# Mutating a minibinder against an AsnC/Lrp family protein

The target was a transcription regulator AsnC/Lrp ligand binding domain-containing protein from Actinomycetes.

Target sequence: MIRGFYTDLDPVAVGLPLQAMIAVNLQSSARGRIRNFIQQIRRKPQVMDVYFLAGPDDFILHVAARDTEDLRSFVVENLNADADVAGTQTSLIFEHLRGAAPL

Starting minibinder: SLADEAEAQRVIDLMLASPRIWENISGLTGLSVAEAKAAARENPGEEEVKAGVAAFSFRASKTQWVQVKGIRDKDEPDYWNIIITLRIRNPRQ

Predicted complex (target, then binder):
Amino acid sequence: MIRGFYTDLDPVAVGLPLQAMIAVNLQSSARGRIRNFIQQIRRKPQVMDVYFLAGPDDFILHVAARDTEDLRSFVVENLNADADVAGTQTSLIFEHLRGAAPL
Amino acid sequence: SLADEAEAQRVIDLMLASPRIWENISGLTGLSVAEAKAAARENPGEEEVKAGVAAFSFRASKTQWVQVKGIRDKDEPDYWNIIITLRIRNPRQ
Repeated sequence: MIRGFYTDLDPVAVGLPLQAMIAVNLQSSARGRIRNFIQQIRRKPQVMDVYFLAGPDDFILHVAARDTEDLRSFVVENLNADADVAGTQTSLIFEHLRGAAPL
Repeated sequence: SLADEAEAQRVIDLMLASPRIWENISGLTGLSVAEAKAAARENPGEEEVKAGVAAFSFRASKTQWVQVKGIRDKDEPDYWNIIITLRIRNPRQ
């Protein structure tokens, strides 16, 4: 769950208005190669940061993209197409929604 | 409370009716908006309706699961933060 992501950043000023966090799980057989995987993925222009986790996911990527289709292409081409990746979970904060109270 | 759950249900209805939410689901999944809405109707997941939390989910395709979750803002309680999550499982080889 990501809250306040866009309040701490101005991604529009750098031409990458969409930011997301991508949790990545590698296949069990691939976890010995996680360092090499991260070194390669960090070179991708969309990758802002990588965070190692002690939880159920192996690491989280902080990525910036032009739009949701660019984000989808990044995930498919660099993560889901890789046989070493067991799965991904991409989360983005979409918008603030005013509740049922009248405006 | 019943009032809190009613508010969360109204937020689910607002999220379901939001063209912008469906446009983002479409971009993330690669489905058209019509296809994404059909998947949500045909393969619904669990809803979460409780104080300050409103969520729906659905299986968008064989490998894709979508959740749309609203969480009431602690500092501005008239507003809800909307998070769209796409989970993809690697197809079995």

Every structure and outcome here was computed, so each verdict reflects a predicted interface and not a laboratory measurement.

## 1. W80Y

Replacing the tryptophan at position 80, in the binder's fourth strand, with tyrosine made no real difference in silico. The backbone hydrogen bond to target L97 survived, and Y80 also lay against target G99. Binder E7 reached G99 too, while binder D78 touched target A100 and paired with its backbone. These additions brought no net benefit, and the starting design remained the incumbent.

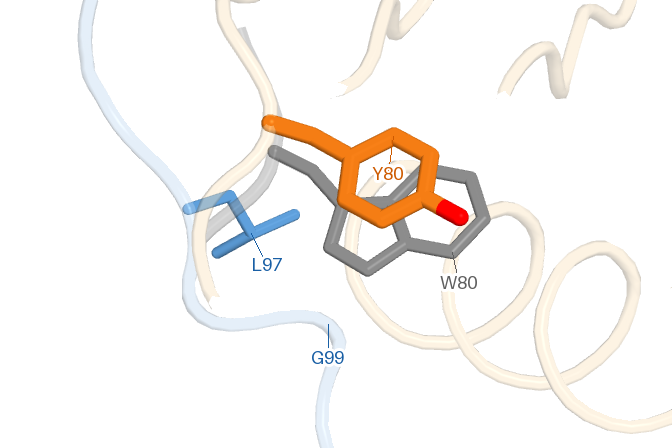
W80Y with target L97 and G99, showing the old side chain in gray, the new one in orange and the target's residues in blue. These views use one predicted model apiece and draw its polar contacts as dashes; the text follows the consensus of the predictions, so the two can differ.

## 2. W80I

With isoleucine at the same position, the mutant outperformed the incumbent in silico. Residue 80 switched its backbone partner from target L97 to H96 and rested against target R98. Binder E7 formed a salt bridge with R98, binder M15 met target L103, and binder S18 hydrogen-bonded to the L103 backbone. Binder I21 and Y79 gave up contacts with target F94 and R98, respectively.

A smaller, β-branched residue suits a strand, and it may have let the target's C-terminal tail settle differently against the binder. W80I was carried forward.

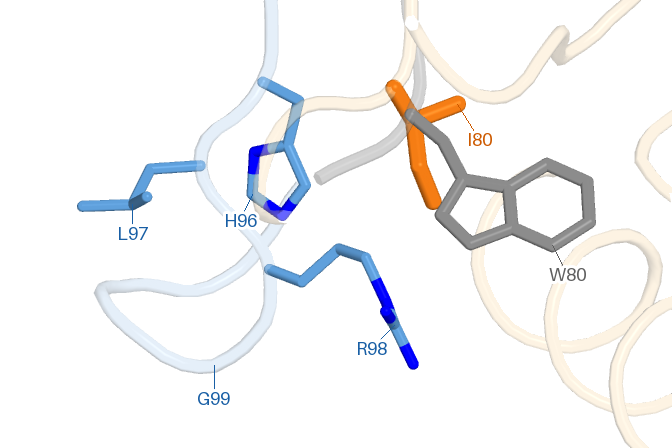
W80I beside target H96, L97, R98 and G99.

## 3. N24L

The N24L mutant, altered in helix 2, was about as likely to bind as the incumbent, by the model. The asparagine had sat against target T68 and L92; leucine kept T68 and exchanged L92 for F94. Meanwhile, binder I21 and I82 lost touch with target L103. Any benefit from the more hydrophobic side chain may have been offset by those losses, and N24 stayed.

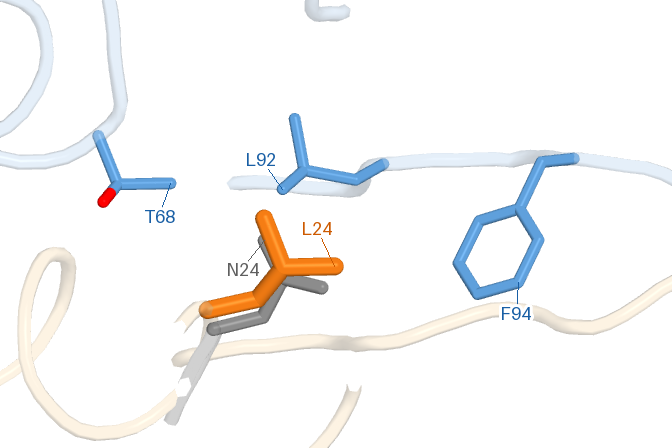
N24L with target T68, L92 and F94.

## 4. M15W

Tryptophan in place of M15, in helix 1, underperformed in silico. The methionine had leaned on target L103, whereas W15 found no consistent partner. Binder S18 also let go of L103, and the salt bridge from binder E7 to target R98 disappeared. New contacts from binder R20, N24 and D78 to target E95, F94 and G99, respectively, did not compensate. The rigid indole probably could not accommodate the tail as a flexible methionine had, and M15 was retained.

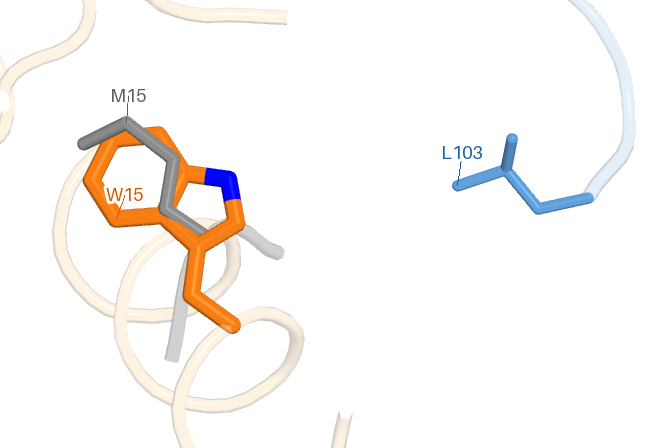
M15W and target L103.

## 5. I84N

By the model, I84N in strand 4 made the design far less likely to bind. The backbone hydrogen bond to target L92 persisted, but the side chain traded target F94 for L92. Although binder Y79 picked up F94, the tail contacts made by binder E7, M15 and S18 were lost. The site seemed to need isoleucine's combination of shape and hydrophobicity, which backbone pairing alone could not replace. The mutation was dropped.

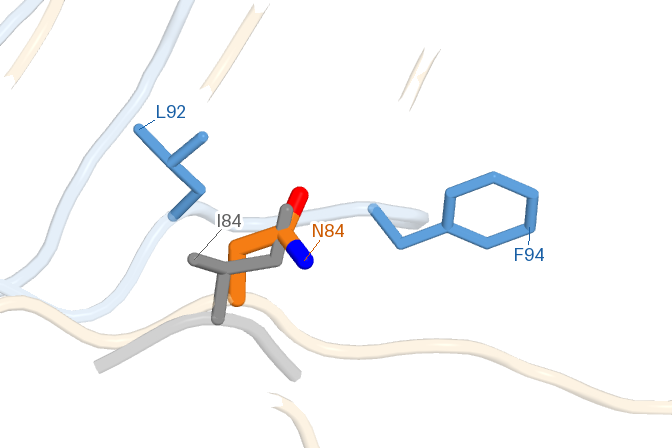
I84N next to target L92 and F94.

## 6. P77K

P77K, in the loop leading into strand 4, underperformed the incumbent in silico. The proline's backbone had accepted a hydrogen bond from target R98, while the lysine made no lasting contact. Binder E7, M15 and S18 again lost interactions with the tail, although binder N24 gained target F94, Y79 gained target H96, and I80 paired with target L97. Proline's rigidity may have held the loop in a shape that suited R98, and a positive charge near that arginine was perhaps unhelpful too. P77 was kept.

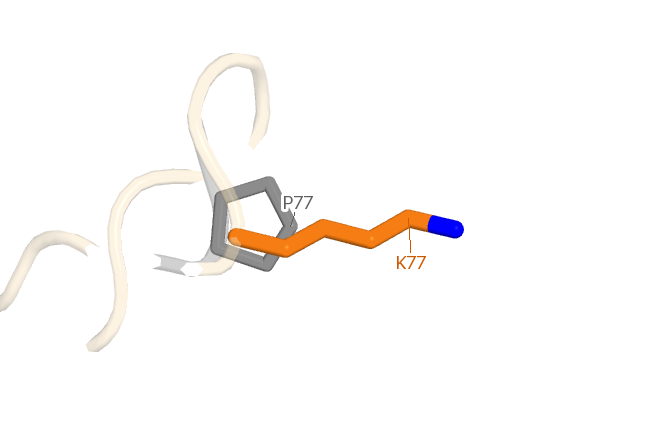
P77K, with no target residue near enough to be drawn.

## 7. G27E

Glutamate at position 27 of helix 2 underperformed by a wide margin in silico. The glycine had only grazed target T68, E69 and R72. E27 lay against T68 and binder N24 gained a hydrogen bond to that threonine, while binder I21 lost target L103. These changes hardly explained so large a drop. Plausibly the helix approached too closely to admit a long side chain, particularly an acidic one near target E69. The incumbent stood.

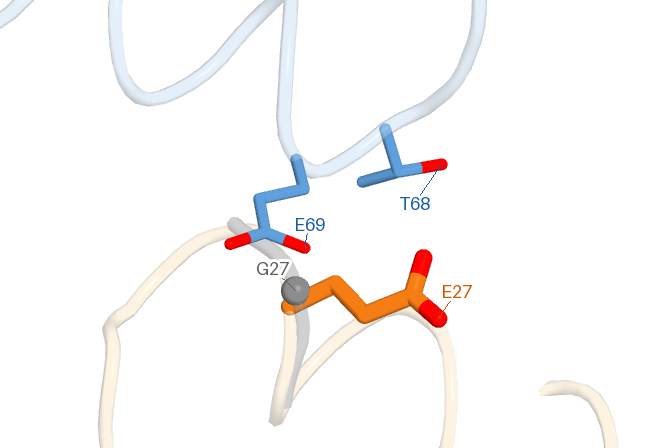
G27E alongside target T68 and E69.

## 8. L14G

L14G removed a side chain from helix 1, and the mutant was more likely to bind, by the model. Leucine and glycine alike made only glancing contact with target L103, and the sole other change was that binder I21 lost its contact with the same residue. The contacts did not explain the gain, and glycine usually costs a helix some stability, so I would draw no general rule from it. The new incumbent carried W80I and L14G.

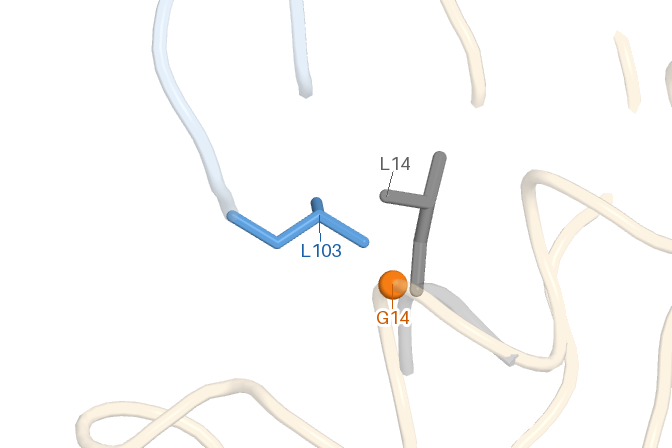
L14G with target L103.

## 9. I84Q

Glutamine at position 84 left the design far less likely to bind, according to the model. Locally little changed, since Q84 kept both the backbone bond to target L92 and the contact with target F94. Farther away, binder E7 lost its salt bridge to target R98, and binder M15 and S18 came off target L103. As with asparagine, an amide was apparently a poor substitute for a compact hydrocarbon on this nonpolar patch, even when it reached F94. I84 stayed.

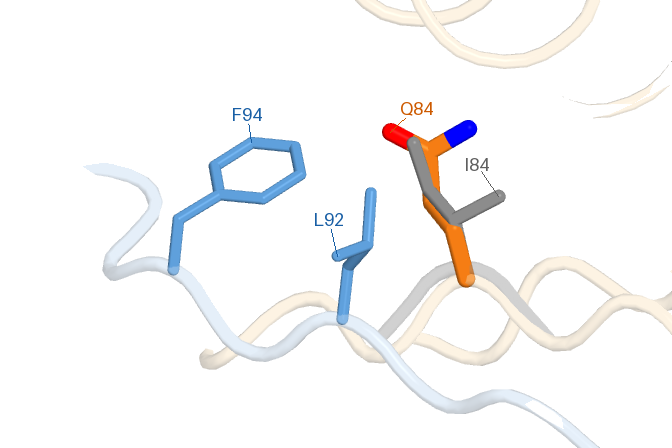
I84Q beside target L92 and F94.

## 10. N81I

In silico, the strand 4 mutant N81I finished level with the incumbent. The asparagine had brushed target F94 and E95, and isoleucine added only a similarly faint contact with target I93. Neither side chain engaged the target firmly, which probably explained why a change in polarity mattered so little. The mutation was not adopted.

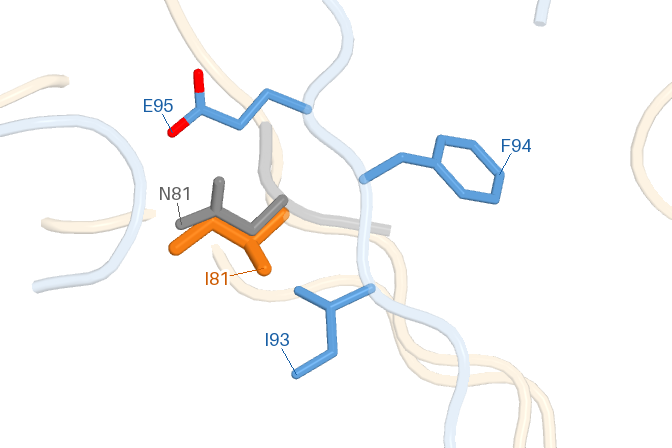
N81I with target I93, F94 and E95.

## 11. L28F

Enlarging L28 in helix 2 to phenylalanine made binding less likely, by the model. The leucine had nestled among target T68, L71 and L92. The ring kept L71 and L92 but exchanged T68 for target T90. Because both side chains were hydrophobic, shape was the likelier cause, with a branched leucine fitting this patch better than a larger, flat ring. The incumbent kept L28.

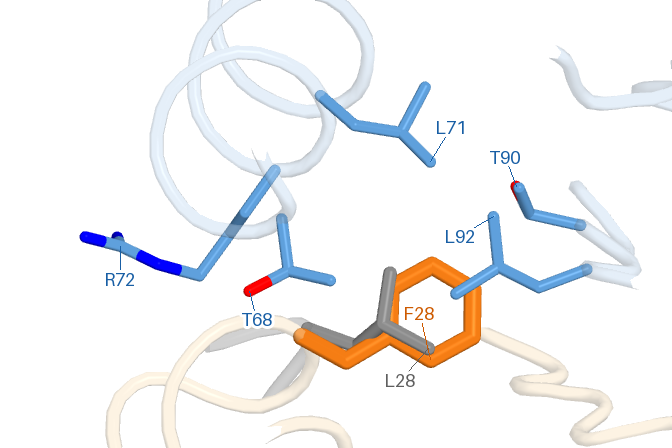
L28F among target T68, L71, R72, T90 and L92.

## 12. I82M

The I82M mutant, changed in strand 4, neither outperformed nor underperformed the incumbent in silico. Methionine reproduced the backbone pairing with target F94 and the packing against target F94 and L103. A flexible hydrophobic residue of similar size could apparently do the same job, but it offered no advantage, and I82 remained.

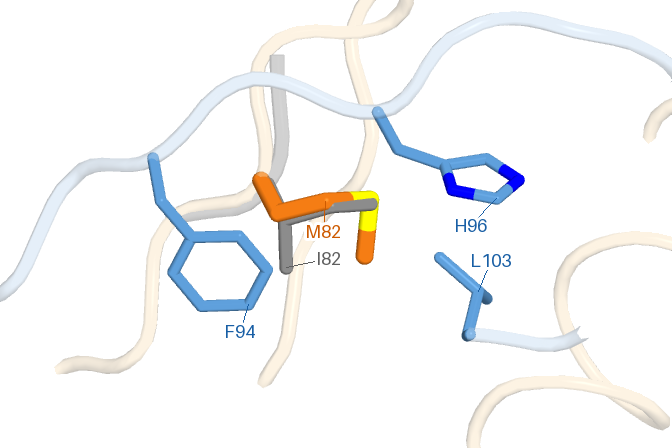
I82M near target F94, H96 and L103.

## 13. I88Q

Toward the far end of strand 4, I88Q left the modelled likelihood of binding essentially unchanged. Like isoleucine, glutamine rested against target N80 and paired with the backbone of target T88. The same substitution had been very costly at binder position 84, and the difference probably lay in the neighbor: a polar asparagine here, an aromatic ring there. The incumbent was unchanged.

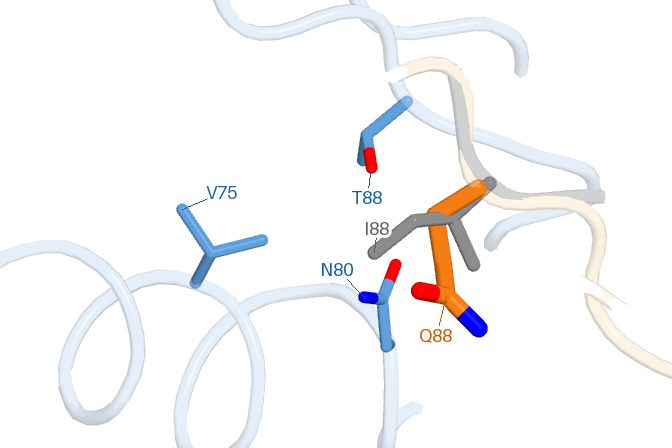
I88Q with target V75, N80 and T88.

## 14. I84W

With tryptophan at position 84, the design heavily underperformed in silico. W84 preserved the backbone bond to target L92 and touched both L92 and target F94, so lost contacts were not the explanation. Taken with I84N and I84Q, this suggested that hydrophobicity alone was insufficient and that the site also favored isoleucine's size and β-branched shape. I84 was again retained.

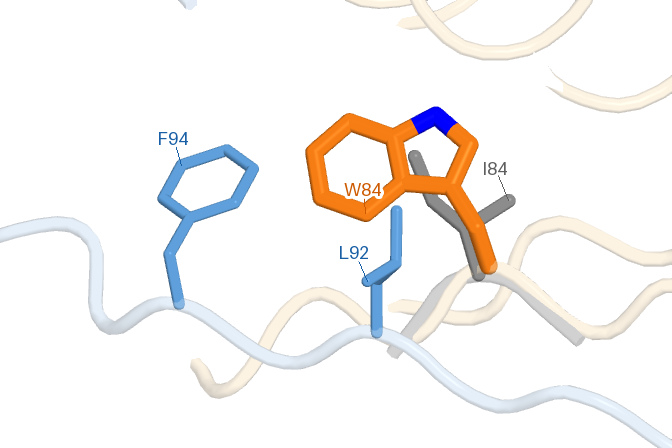
I84W alongside target L92 and F94.

## 15. T29V

T29V, which swapped a hydroxyl for a methyl group in helix 2, outperformed the incumbent in silico. Residue 29 kept its backbone hydrogen bond to target R72, and that arginine now also bonded to the backbone of binder L28 and to binder Q64 in strand 3. The valine itself added no target contact, so its effect was probably indirect, perhaps seating the helix so that these groups could converge on the arginine. T29V joined W80I and L14G in the incumbent.

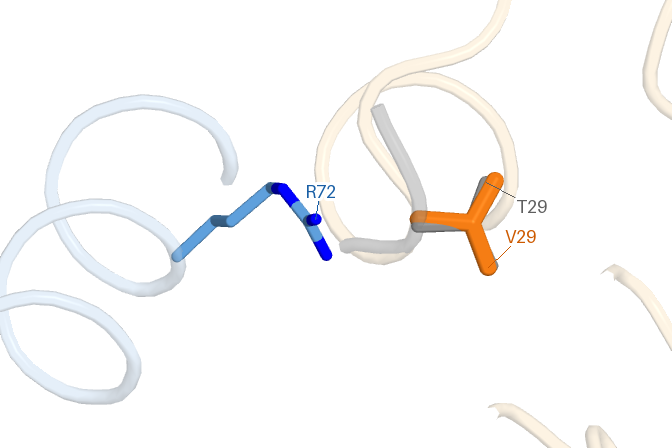
T29V and target R72.

## 16. R89E

Reversing a charge in strand 4 with R89E gave a mutant about as likely to bind as the incumbent, by the model. Both side chains merely skimmed target A86 and G87, neither of which offered a charged partner. Binder Q93 gained a contact with target Q27, to no evident effect, and the mutation was left behind.

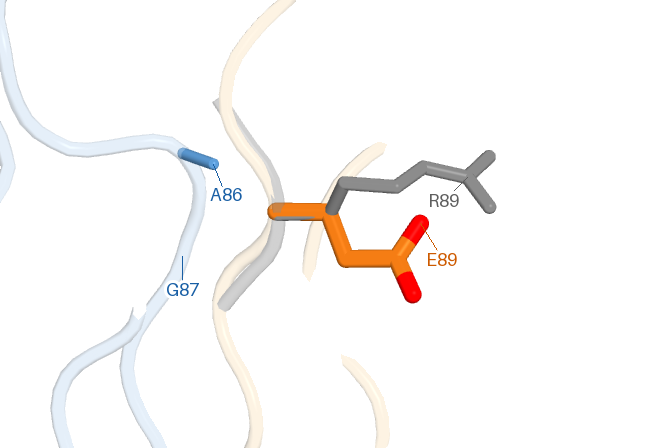
R89E beside target A86 and G87.

## The final design

The best design combined L14G, T29V and W80I, and by the model it was far more likely to bind than the starting one.

Final sequence: SLADEAEAQRVIDGMLASPRIWENISGLVGLSVAEAKAAARENPGEEEVKAGVAAFSFRASKTQWVQVKGIRDKDEPDYINIIITLRIRNPRQ

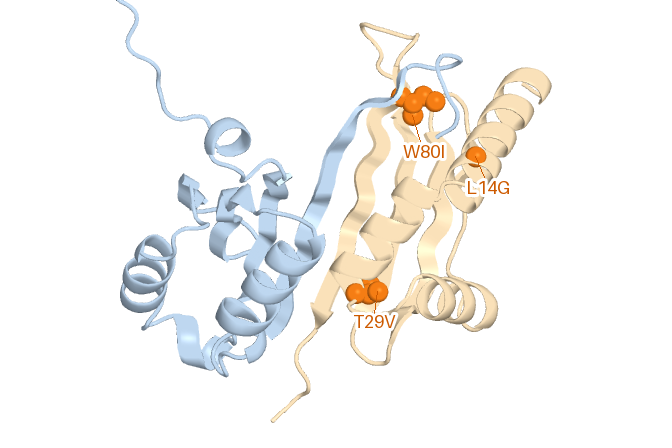
The whole final complex, with the target in pale blue, the binder in pale orange and the side chains that differ from the start as orange spheres.

## What this target wants from a binder

The predictions favored a binder strand paired along the target's own, with binder I80, I82, I84, L86 and I88 bonding to the backbones of target H96, F94, L92, T90 and T88. Position 84 was the most demanding of those tested, strongly preferring isoleucine against target F94 to either amide or to tryptophan. Isoleucine also did better than the aromatics tried at 80. Position 82 accepted another medium-sized hydrophobic residue, while 81, 88 and 89 each tolerated a change in polarity or charge.

In binder helix 2, the model preferred glycine to glutamate at 27, and leucine to phenylalanine at 28, against target T68, L71 and L92. It favored valine at 29, which came with additional hydrogen bonds to target R72.

The better designs also held the target's tail, with binder E7 and the P77 backbone engaging target R98, and binder M15 and S18 engaging target L103. Every mutant that lost this arrangement underperformed in silico. The predictions therefore favored a flexible hydrophobic side chain at 15 and proline at 77, and argued against added aromatic bulk at 15, 28 or 84.